Nanobody variants against a flagellar FlbD family protein

The surface this nanobody covers is a patch of strands and loops, mixing hydrophobic and charged side chains, on a flagellar FlbD family protein from Acidobacteriota. All structures and binding effects here are computed, and none has been tested experimentally.

The target sequence: MIDLTRLNGHRLILNCDLIRFAEPAPDTTITLVTGEKLIVRESCDELIARMLAWRGSVLRTAWPDAASALFAKTDDLAHKHAHAHPKHDSDC

The starting nanobody: EVQLVESGGGVVQPGGSLRLSCAASGFTLSDFYLIWYRQAAGIERELIASISYDGRTYSVDSVKGRFTISRDNSENTMYLQMNSLRAEDTGLYYCAAADGDDDSYVDKFYWGQGTLVTVSS

Here is the predicted structure of the unmutated complex.
């Protein structure tokens, strides 16, 4: 479920797996798999970001160590190669 | 009670012009998103141009510069001016109005019945 804002300002919690596509026309118009439509205040880019954050949260709940395992892999590679290049250390 | 009625469709040669009208009855268009959709044979309905309640407009790249959407709230009518028509513009043109004040989980869209545009030499 992702948290969105309808044009009238009302809160909308949407199952993003039901989204078929979205168009910036000029506000974001979401078309559901049913053909029904929603117009929201969030941009298409923000919609994508909230969908990614939702999927990340599901992984953390199902696999509480998923982020630690990923960081452990990266750290392990850095130890083996000695020249890891961490120029931008923004992991999210 | 709520109706949208399209008019102005017809047969036109490539390079020609048409002006579509979408008249509303049973409600006032001024607070609605207004949209033109096009449905070509064998393709699902696609959004081609829209105008928000605050007057911001959008059109897809394939019609940008050729099609102009406008509204006249005093006549409760939306227009689509179509210039430099091409064969690929042939299709059934629908107007739609979206009510953003609806309390349901989806926005209520009101649809017209469509007007046919044929661009053929």
């Amino acid at each position: 479920m992702i948290d969105l804002t309808r044009l009238n300002g009302h809160r909308l919690i949407l199952n993003c797996d039901l989204i078929r596509f979205a168009e910036p026309a000029p506000d974001t118009t979401i078309t559901l798999v049913t053909g029904e439509k929603l117009i929201v205040r969030e941009s298409c880019d923000e919609l994508i970001a909230r969908m990614l954050a939702w999927r990340g949260s599901v992984l953390r709940t199902a696999w509480p160590d998923a982020a630690s395992a990923l960081f452990a892999k990266t750290d392990d590679l850095a130890h083996k190669h000695a020249h890891a290049h961490p120029k931008h250390d923004s992991d999210c | 009670e709520v109706q949208l009625v399209e008019s102005g469709g017809g047969v036109v040669q490539p390079g020609g012009s048409l002006r579509l009208s979408c008249a509303a009855s049973g409600f006032t268009l001024s607070d609605f998103y207004l949209i033109w959709y096009r449905q070509a044979a064998g393709i699902e309905r696609e959004l081609i141009a829209s105008i928000s309640y605050d007057g911001r407009t959008y059109s897809v790249d394939s019609v940008k510069g050729r099609f102009t959407i406008s509204r006249d709230n005093s006549e409760n009518t939306m227009y689509l001016q179509m210039n430099s028509l091409r064969a690929e513009d042939t299709g059934l043109y629908y107007c739609a109005a979206a009510d953003g004040d609806d309390d349901s989980y989806v926005d209520k869209f009101y649809w017209g019945q469509g007007t046919l545009v044929t661009v053929s030499s």

Numbering is sequential along each chain, with no antibody scheme. At the start, the binder's CDR3 lies against target R6 and E36 to I39, while CDR2 covers the target loop from A25 to D27. Y33 of CDR1 touches both regions, and framework E44 forms a salt bridge with target R20. Every swap is made in the binder, on the best design so far, called the parent.

What happens when S50->N and Y58->P are made together in CDR2? S50 hydrogen bonds to the backbone of target A25, and Y58 rests against target A25 and P26. The variant is predicted to bind worse, so the parent stays. Its placement on the target is uncertain. A disturbed hydrogen bond or proline's restricted backbone could be responsible.

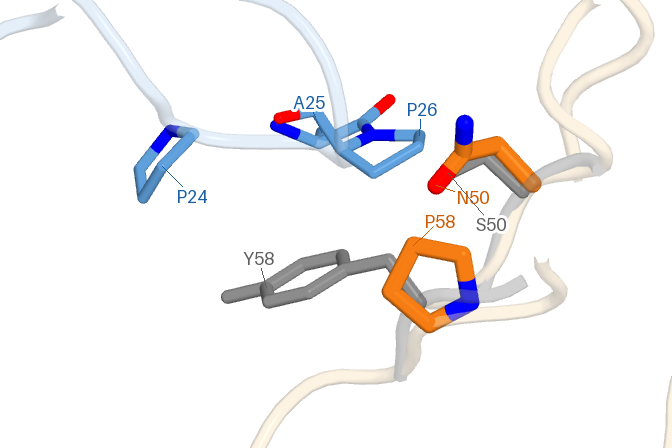
S50->N and Y58->P overlaid on the parent's pose, with old side chains gray, new ones orange and target P24, A25 and P26 blue. Throughout, dashed lines are the polar contacts of just the one model drawn; the discussion ignores those that don't recur across predictions.

How does CDR3 respond to G100->Q with V106->N? G100 grazes target N8, and V106 sits against target E36 and L38. Predicted affinity is about unchanged, and the parent is kept. Q100 meets target L7, N106 only brushes target R6, and binder D107 loses its backbone hydrogen bond with target K37. Gains and losses may cancel.

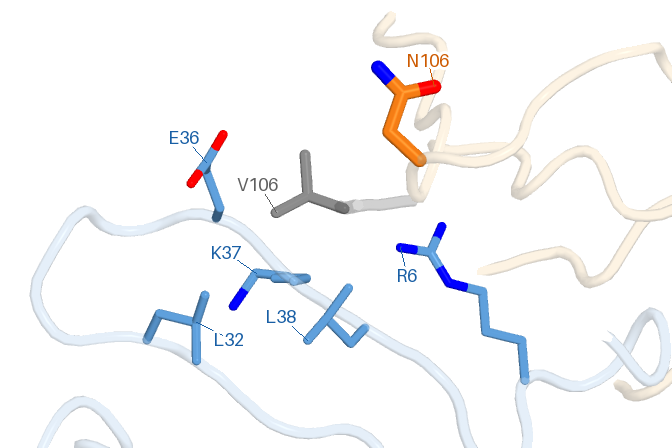
V106->N with target R6, E36, K37 and L38.

What does Y58->G do? It removes the ring that lies against target A25 and P26. The modelled interaction gets stronger, and this variant becomes the parent. Glycine hardly reaches those residues, but framework L47 trades its contact with target A25 for packing and a backbone hydrogen bond with target E23. Removing the ring probably lets the framework settle more favorably.

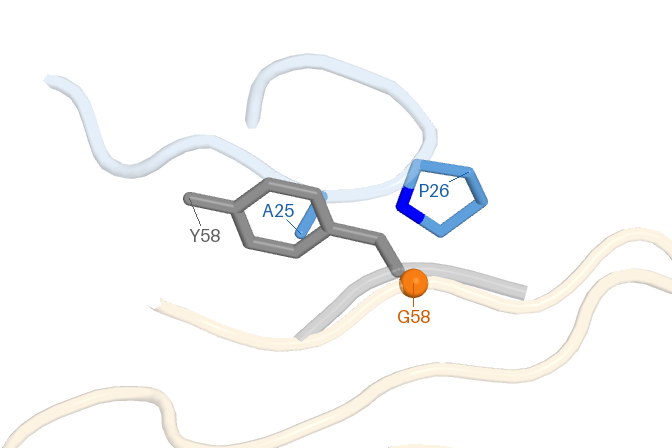
Y58->G beside target A25 and P26, with the old binder overlaid on the new pose.

What is the effect of Y33->I? The tyrosine contacts target L7, P26, D27 and I39, and hydrogen bonds to both the backbone and side chain of D27. Predicted affinity falls sharply. No reliable binding arrangement emerges, plausibly because isoleucine, though hydrophobic, has neither tyrosine's reach nor its hydroxyl.

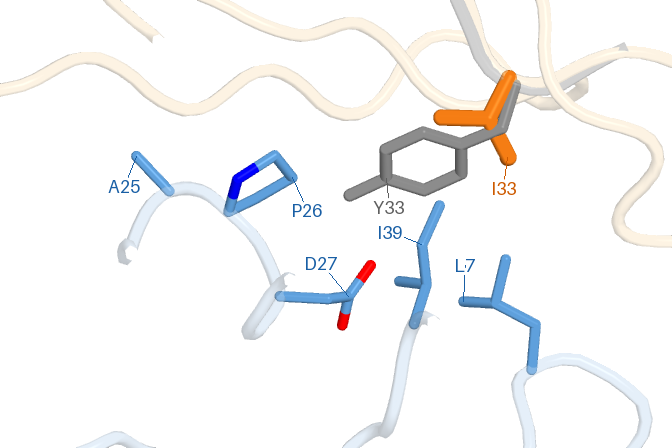
Y33->I overlaid on the parent's pose, with target L7, P26, D27 and I39.

How does G58->W fare? The parent's glycine makes only faint contact with target A25 and P26. This variant underperforms in silico. Tryptophan covers both residues and hydrogen bonds to the backbone of target P24, but binder L47 loses its hydrogen bond to target E23. The added local contacts seem to cost a better fit nearby.

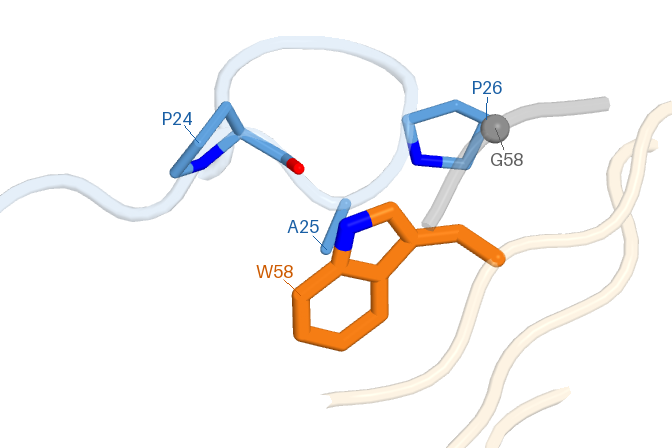
G58->W beside target P24, A25 and P26.

What comes of pairing D102->Y with Y105->P in CDR3? D102 hydrogen bonds to target N8 and H10, while Y105 lightly touches target R6 and L38. The predicted effect is positive, and both swaps are carried forward. Y102 lies against target R6 and N8, and P105 skims target R6, L12 and L38. The new ring may add useful packing and proline may steady the loop, but their contributions cannot be separated.

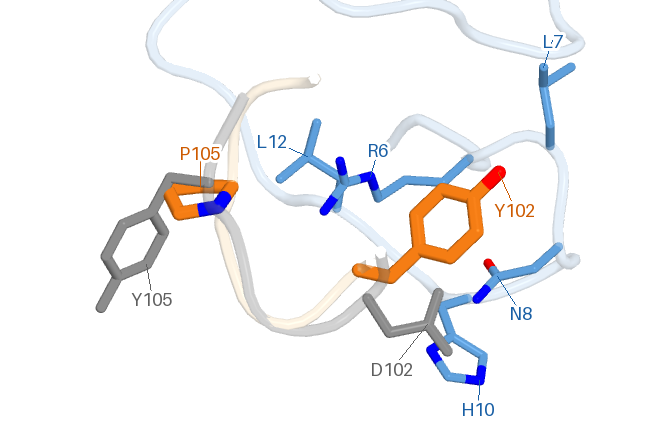
D102->Y and Y105->P with target R6, N8, H10 and L12.

What if Y33->R accompanies G58->S? Y33 bonds to target D27 amid target L7, P26 and I39, and G58 just reaches target A25 and P26. The pair is predicted to bind much worse, with no dependable placement. Arginine could in principle pair with an aspartate, but it may suit the hydrophobic surroundings poorly. The serine could also contribute.

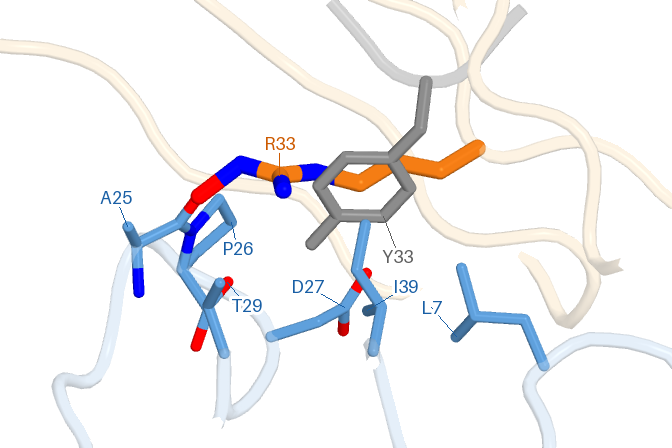
Y33->R with target L7, A25, P26, D27 and I39.

And how does Y33->R behave alongside Y102->D? This replaces the ring bonded to target D27 and the ring against target R6 and N8. The modelled interaction gets far weaker, and its geometry is uncertain. Earlier parents bind in the models with D102, which casts suspicion on the arginine without isolating it.

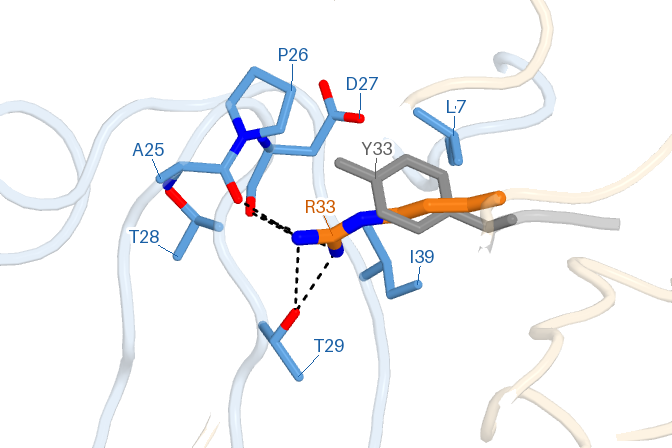
Y33->R among target L7, P26, D27, T28, T29 and I39.

What follows from I35->T in CDR1 with S52->E in CDR2? I35 has a glancing contact with target I39, as S52 does with target D27. The predicted effect is strongly negative. T35 makes no consistent contact, and E52 puts a negative charge close to target D27. Repulsion is a likely cause, though losing the hydrophobic isoleucine may matter too.

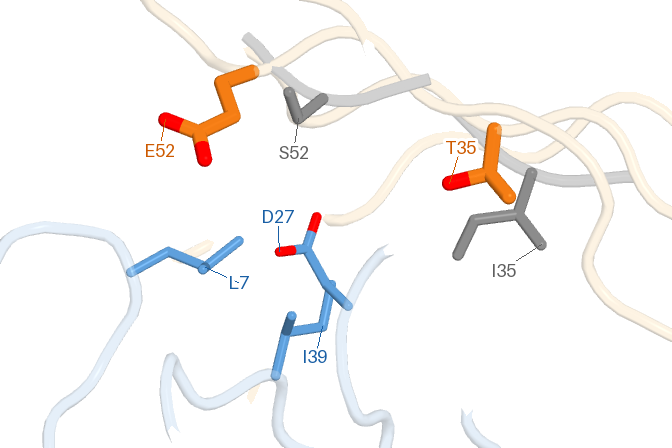
I35->T and S52->E with target L7, D27 and I39.

Where does Y33->N with Y102->D lead? Y33 spans target L7, P26, D27 and I39, and Y102 leans on target R6 and N8. Predicted affinity drops steeply, and the binder cannot be placed with confidence. Asparagine can form hydrogen bonds but is probably too short to stand in for tyrosine. Losing Y102 may add to the cost.

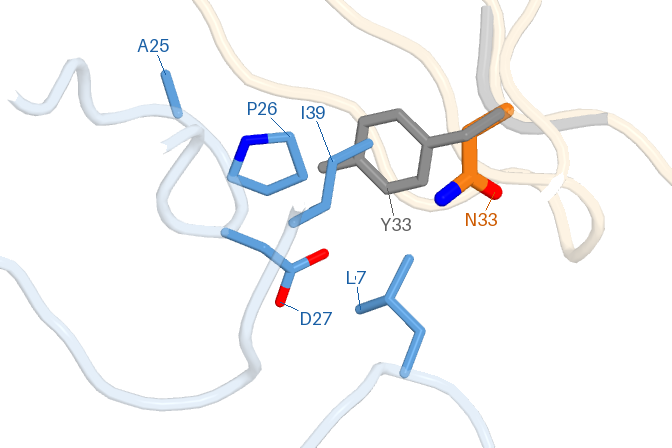
Y33->N overlaid on the parent's pose, near target L7, P26, D27 and I39.

How do Y53->L and D107->W act together? Y53 in CDR2 touches target L7. D107 in CDR3 forms a salt bridge with target R6, contacts target L38 and bonds to the backbones of target K37 and I39. The variant outperforms the parent in silico and replaces it. L53 has no steady contact, while W107 lies across target L7, L38 and I39 and keeps the backbone bond with K37. Binder D101 takes over the salt bridge and bonds to the backbone of target L7, and framework V60 meets target P24. The pair probably benefits from covering a hydrophobic patch while target R6 still has a partner.

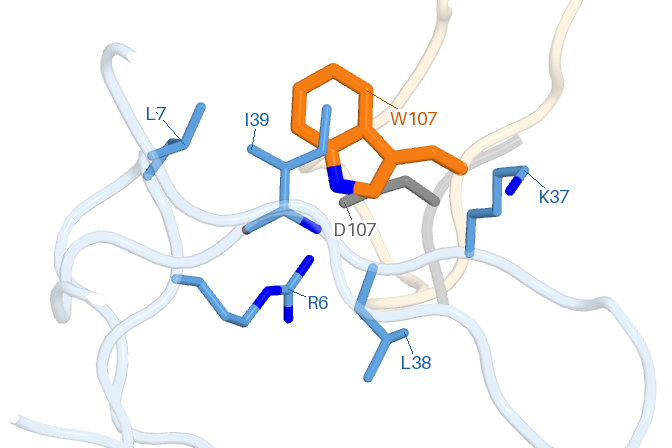
D107->W with target R6, L7, K37, L38 and I39.

What does G58->S do by itself? The glycine scarcely touches target A25 and P26. Predicted affinity falls a long way. Serine makes fuller contact with both, but binder L47 loses its hold on target E23, and binder E44 loses contact with target F21. Tyrosine, tryptophan and serine here all coincide with a missing L47 hydrogen bond, suggesting that even a small side chain hinders the framework's approach.

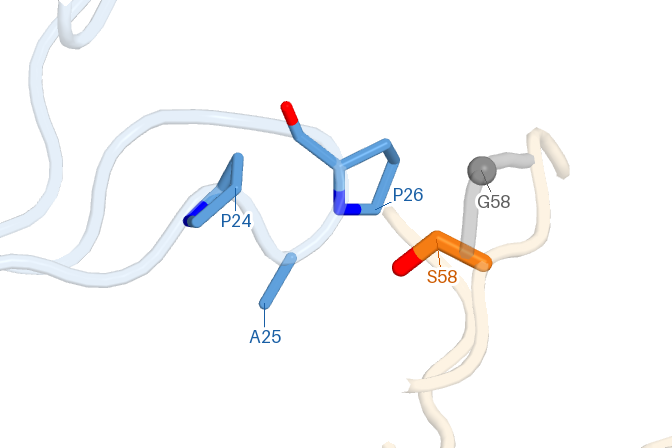
G58->S next to target P24, A25 and P26.

What about S104->R with F109->N in CDR3? The backbone of S104 hydrogen bonds to target R6, and F109 rests on target K37. This variant underperforms badly in silico and has no well-defined position. Arginine may repel target R6, and asparagine offers little surface for the lysine's hydrocarbon stem, so either swap could be at fault.

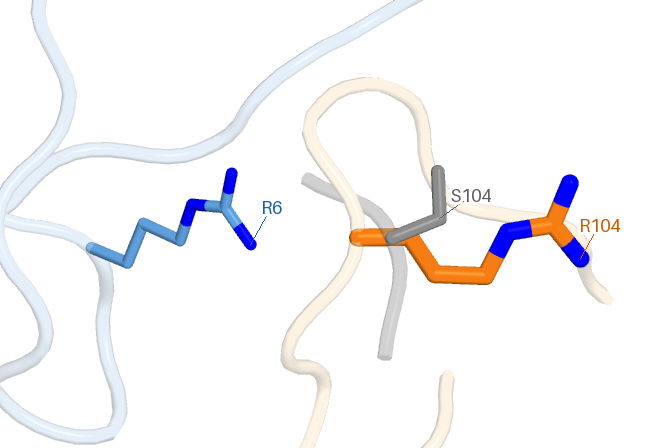
S104->R beside target R6.

How does W107->F compare with the parent? Tryptophan covers target L7, L38 and I39 and shares a backbone hydrogen bond with target K37. The modelled interaction becomes much weaker. Phenylalanine keeps all these partners, so the contacts do not explain the result. Its smaller ring may fill the patch less completely.

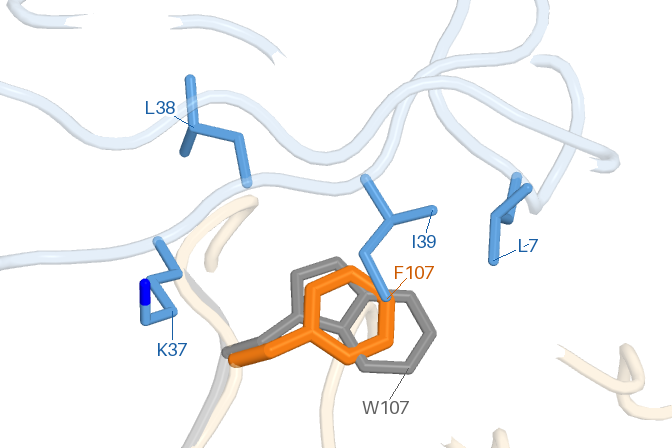
W107->F with target L7, K37, L38 and I39.

What results from Y33->R with V106->T? Y33 engages target L7, D27 and I39, and V106 contacts target E36 and L38. The variant is predicted to bind far worse, with an unresolved binding mode. Threonine resembles valine in shape, and every variant lacking Y33 has fared similarly, so the tyrosine's loss is the likelier cause.

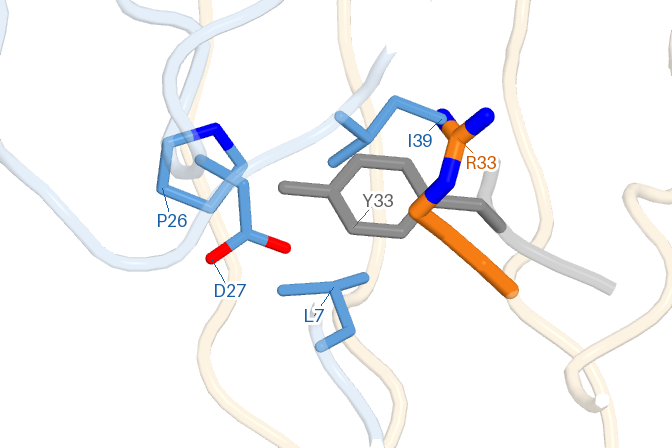
Y33->R near target L7, P26, D27 and I39.

What changes with P105->N? In this parent, proline sits against target R6 and L12. The predicted effect is large and negative. Asparagine retains only the L12 contact, binder D101 loses its bonds to target R6 and L7, and binder V60 leaves target P24. Proline's rigidity may hold CDR3 in a shape that supports these other contacts.

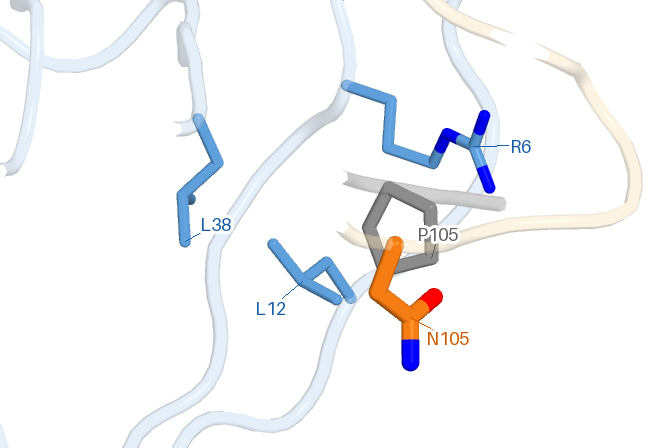
P105->N with target R6, L12 and L38.

How does A98->T affect the interface? This CDR3 alanine only grazes target I39. Predicted affinity falls substantially. Threonine touches I39 just as lightly, and binder Y37, F109 and W111 gain contacts with target K37 or I39. However, binder D101 again loses its bonds to target R6 and L7, and V60 its contact with target P24. The branched side chain may nudge the binder into a poorer fit.

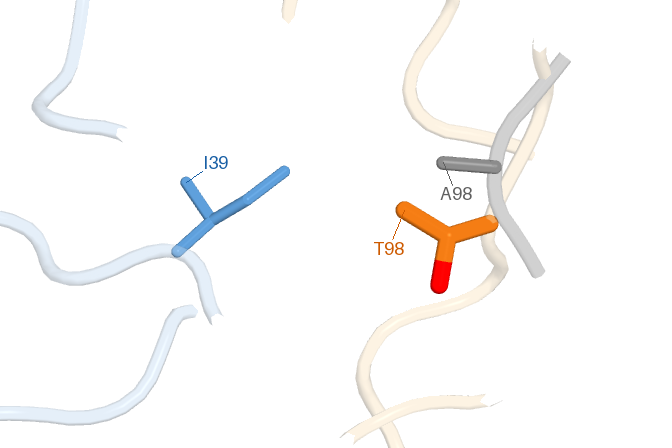
A98->T beside target I39.

What do S52->R and S104->G bring? S52 now hydrogen bonds to target D27, and the backbone of S104 to target R6. The variant falls far behind the parent in silico, and its contacts cannot be assigned reliably. Arginine may be too bulky despite its complementary charge, or glycine may loosen CDR3.

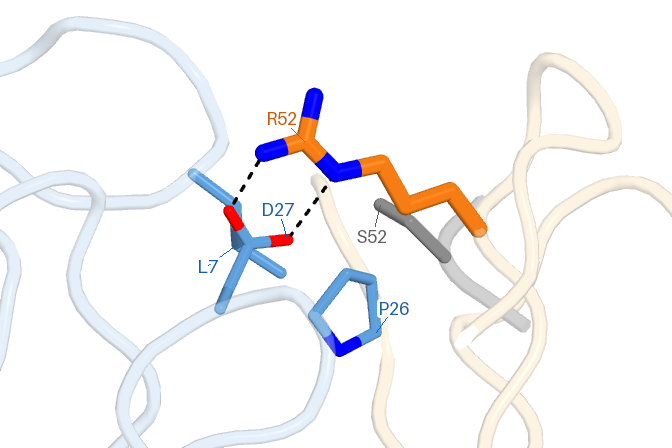
S52->R with target L7, P26 and D27.

What happens with V106->D? Valine lies against target E36 and L38. The modelled interaction weakens greatly, leaving no trustworthy pose. Neutral asparagine appears tolerated here, although in an earlier parent and with a second swap, so repulsion from target E36 is a plausible explanation.

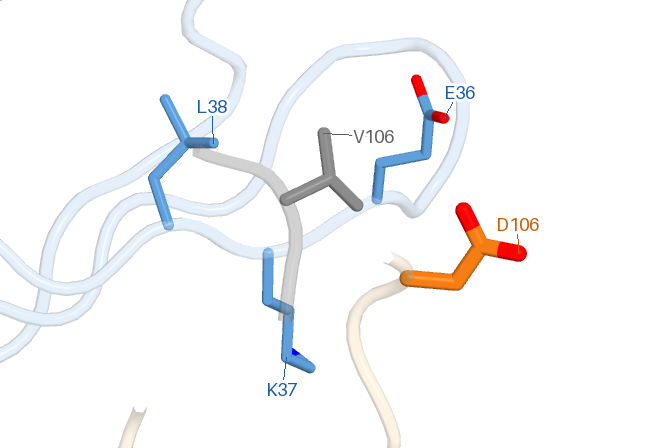
V106->D overlaid on the parent's pose, with target E36, K37 and L38.

The best design overall carries Y53->L, Y58->G, D102->Y, Y105->P and D107->W. It is predicted to bind far better than the start, and its interface is modelled with confidence.

Its sequence: EVQLVESGGGVVQPGGSLRLSCAASGFTLSDFYLIWYRQAAGIERELIASISLDGRTGSVDSVKGRFTISRDNSENTMYLQMNSLRAEDTGLYYCAAADGDYDSPVWKFYWGQGTLVTVSS

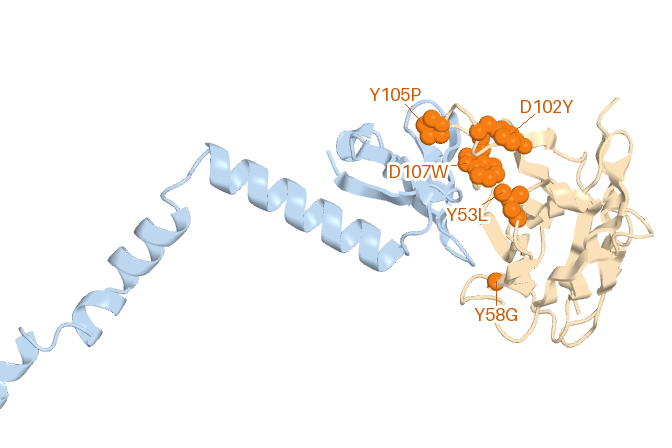
The whole final complex, with the target pale blue, the binder pale orange and side chains that differ from the start as orange spheres.

Against this target, the predictions favor two aromatic anchors on the binder: tyrosine at 33, combining hydrophobic contact with hydrogen bonds to target D27, and tryptophan at 107, covering target L7, L38 and I39. They favor proline at 105 in a CDR3 where D101 pairs with target R6 and the backbones of Y102 and S104 bond to it. Hydrophobic V106 and F109 line the target strand from E36 to L38.

In CDR2, the favored design has small polar S50 and S52 bonding to the target loop and R56 pairing with target D27. Glycine is preferred at 58, apparently leaving room for the framework to reach target F21 and E23. The predictions argue against replacing Y33, shrinking W107, adding bulk at binder positions 58 or 98, or placing acidic side chains beside target D27 or E36. They also favor judging a swap across the whole interface, since a contact gained in one place can cost better ones elsewhere.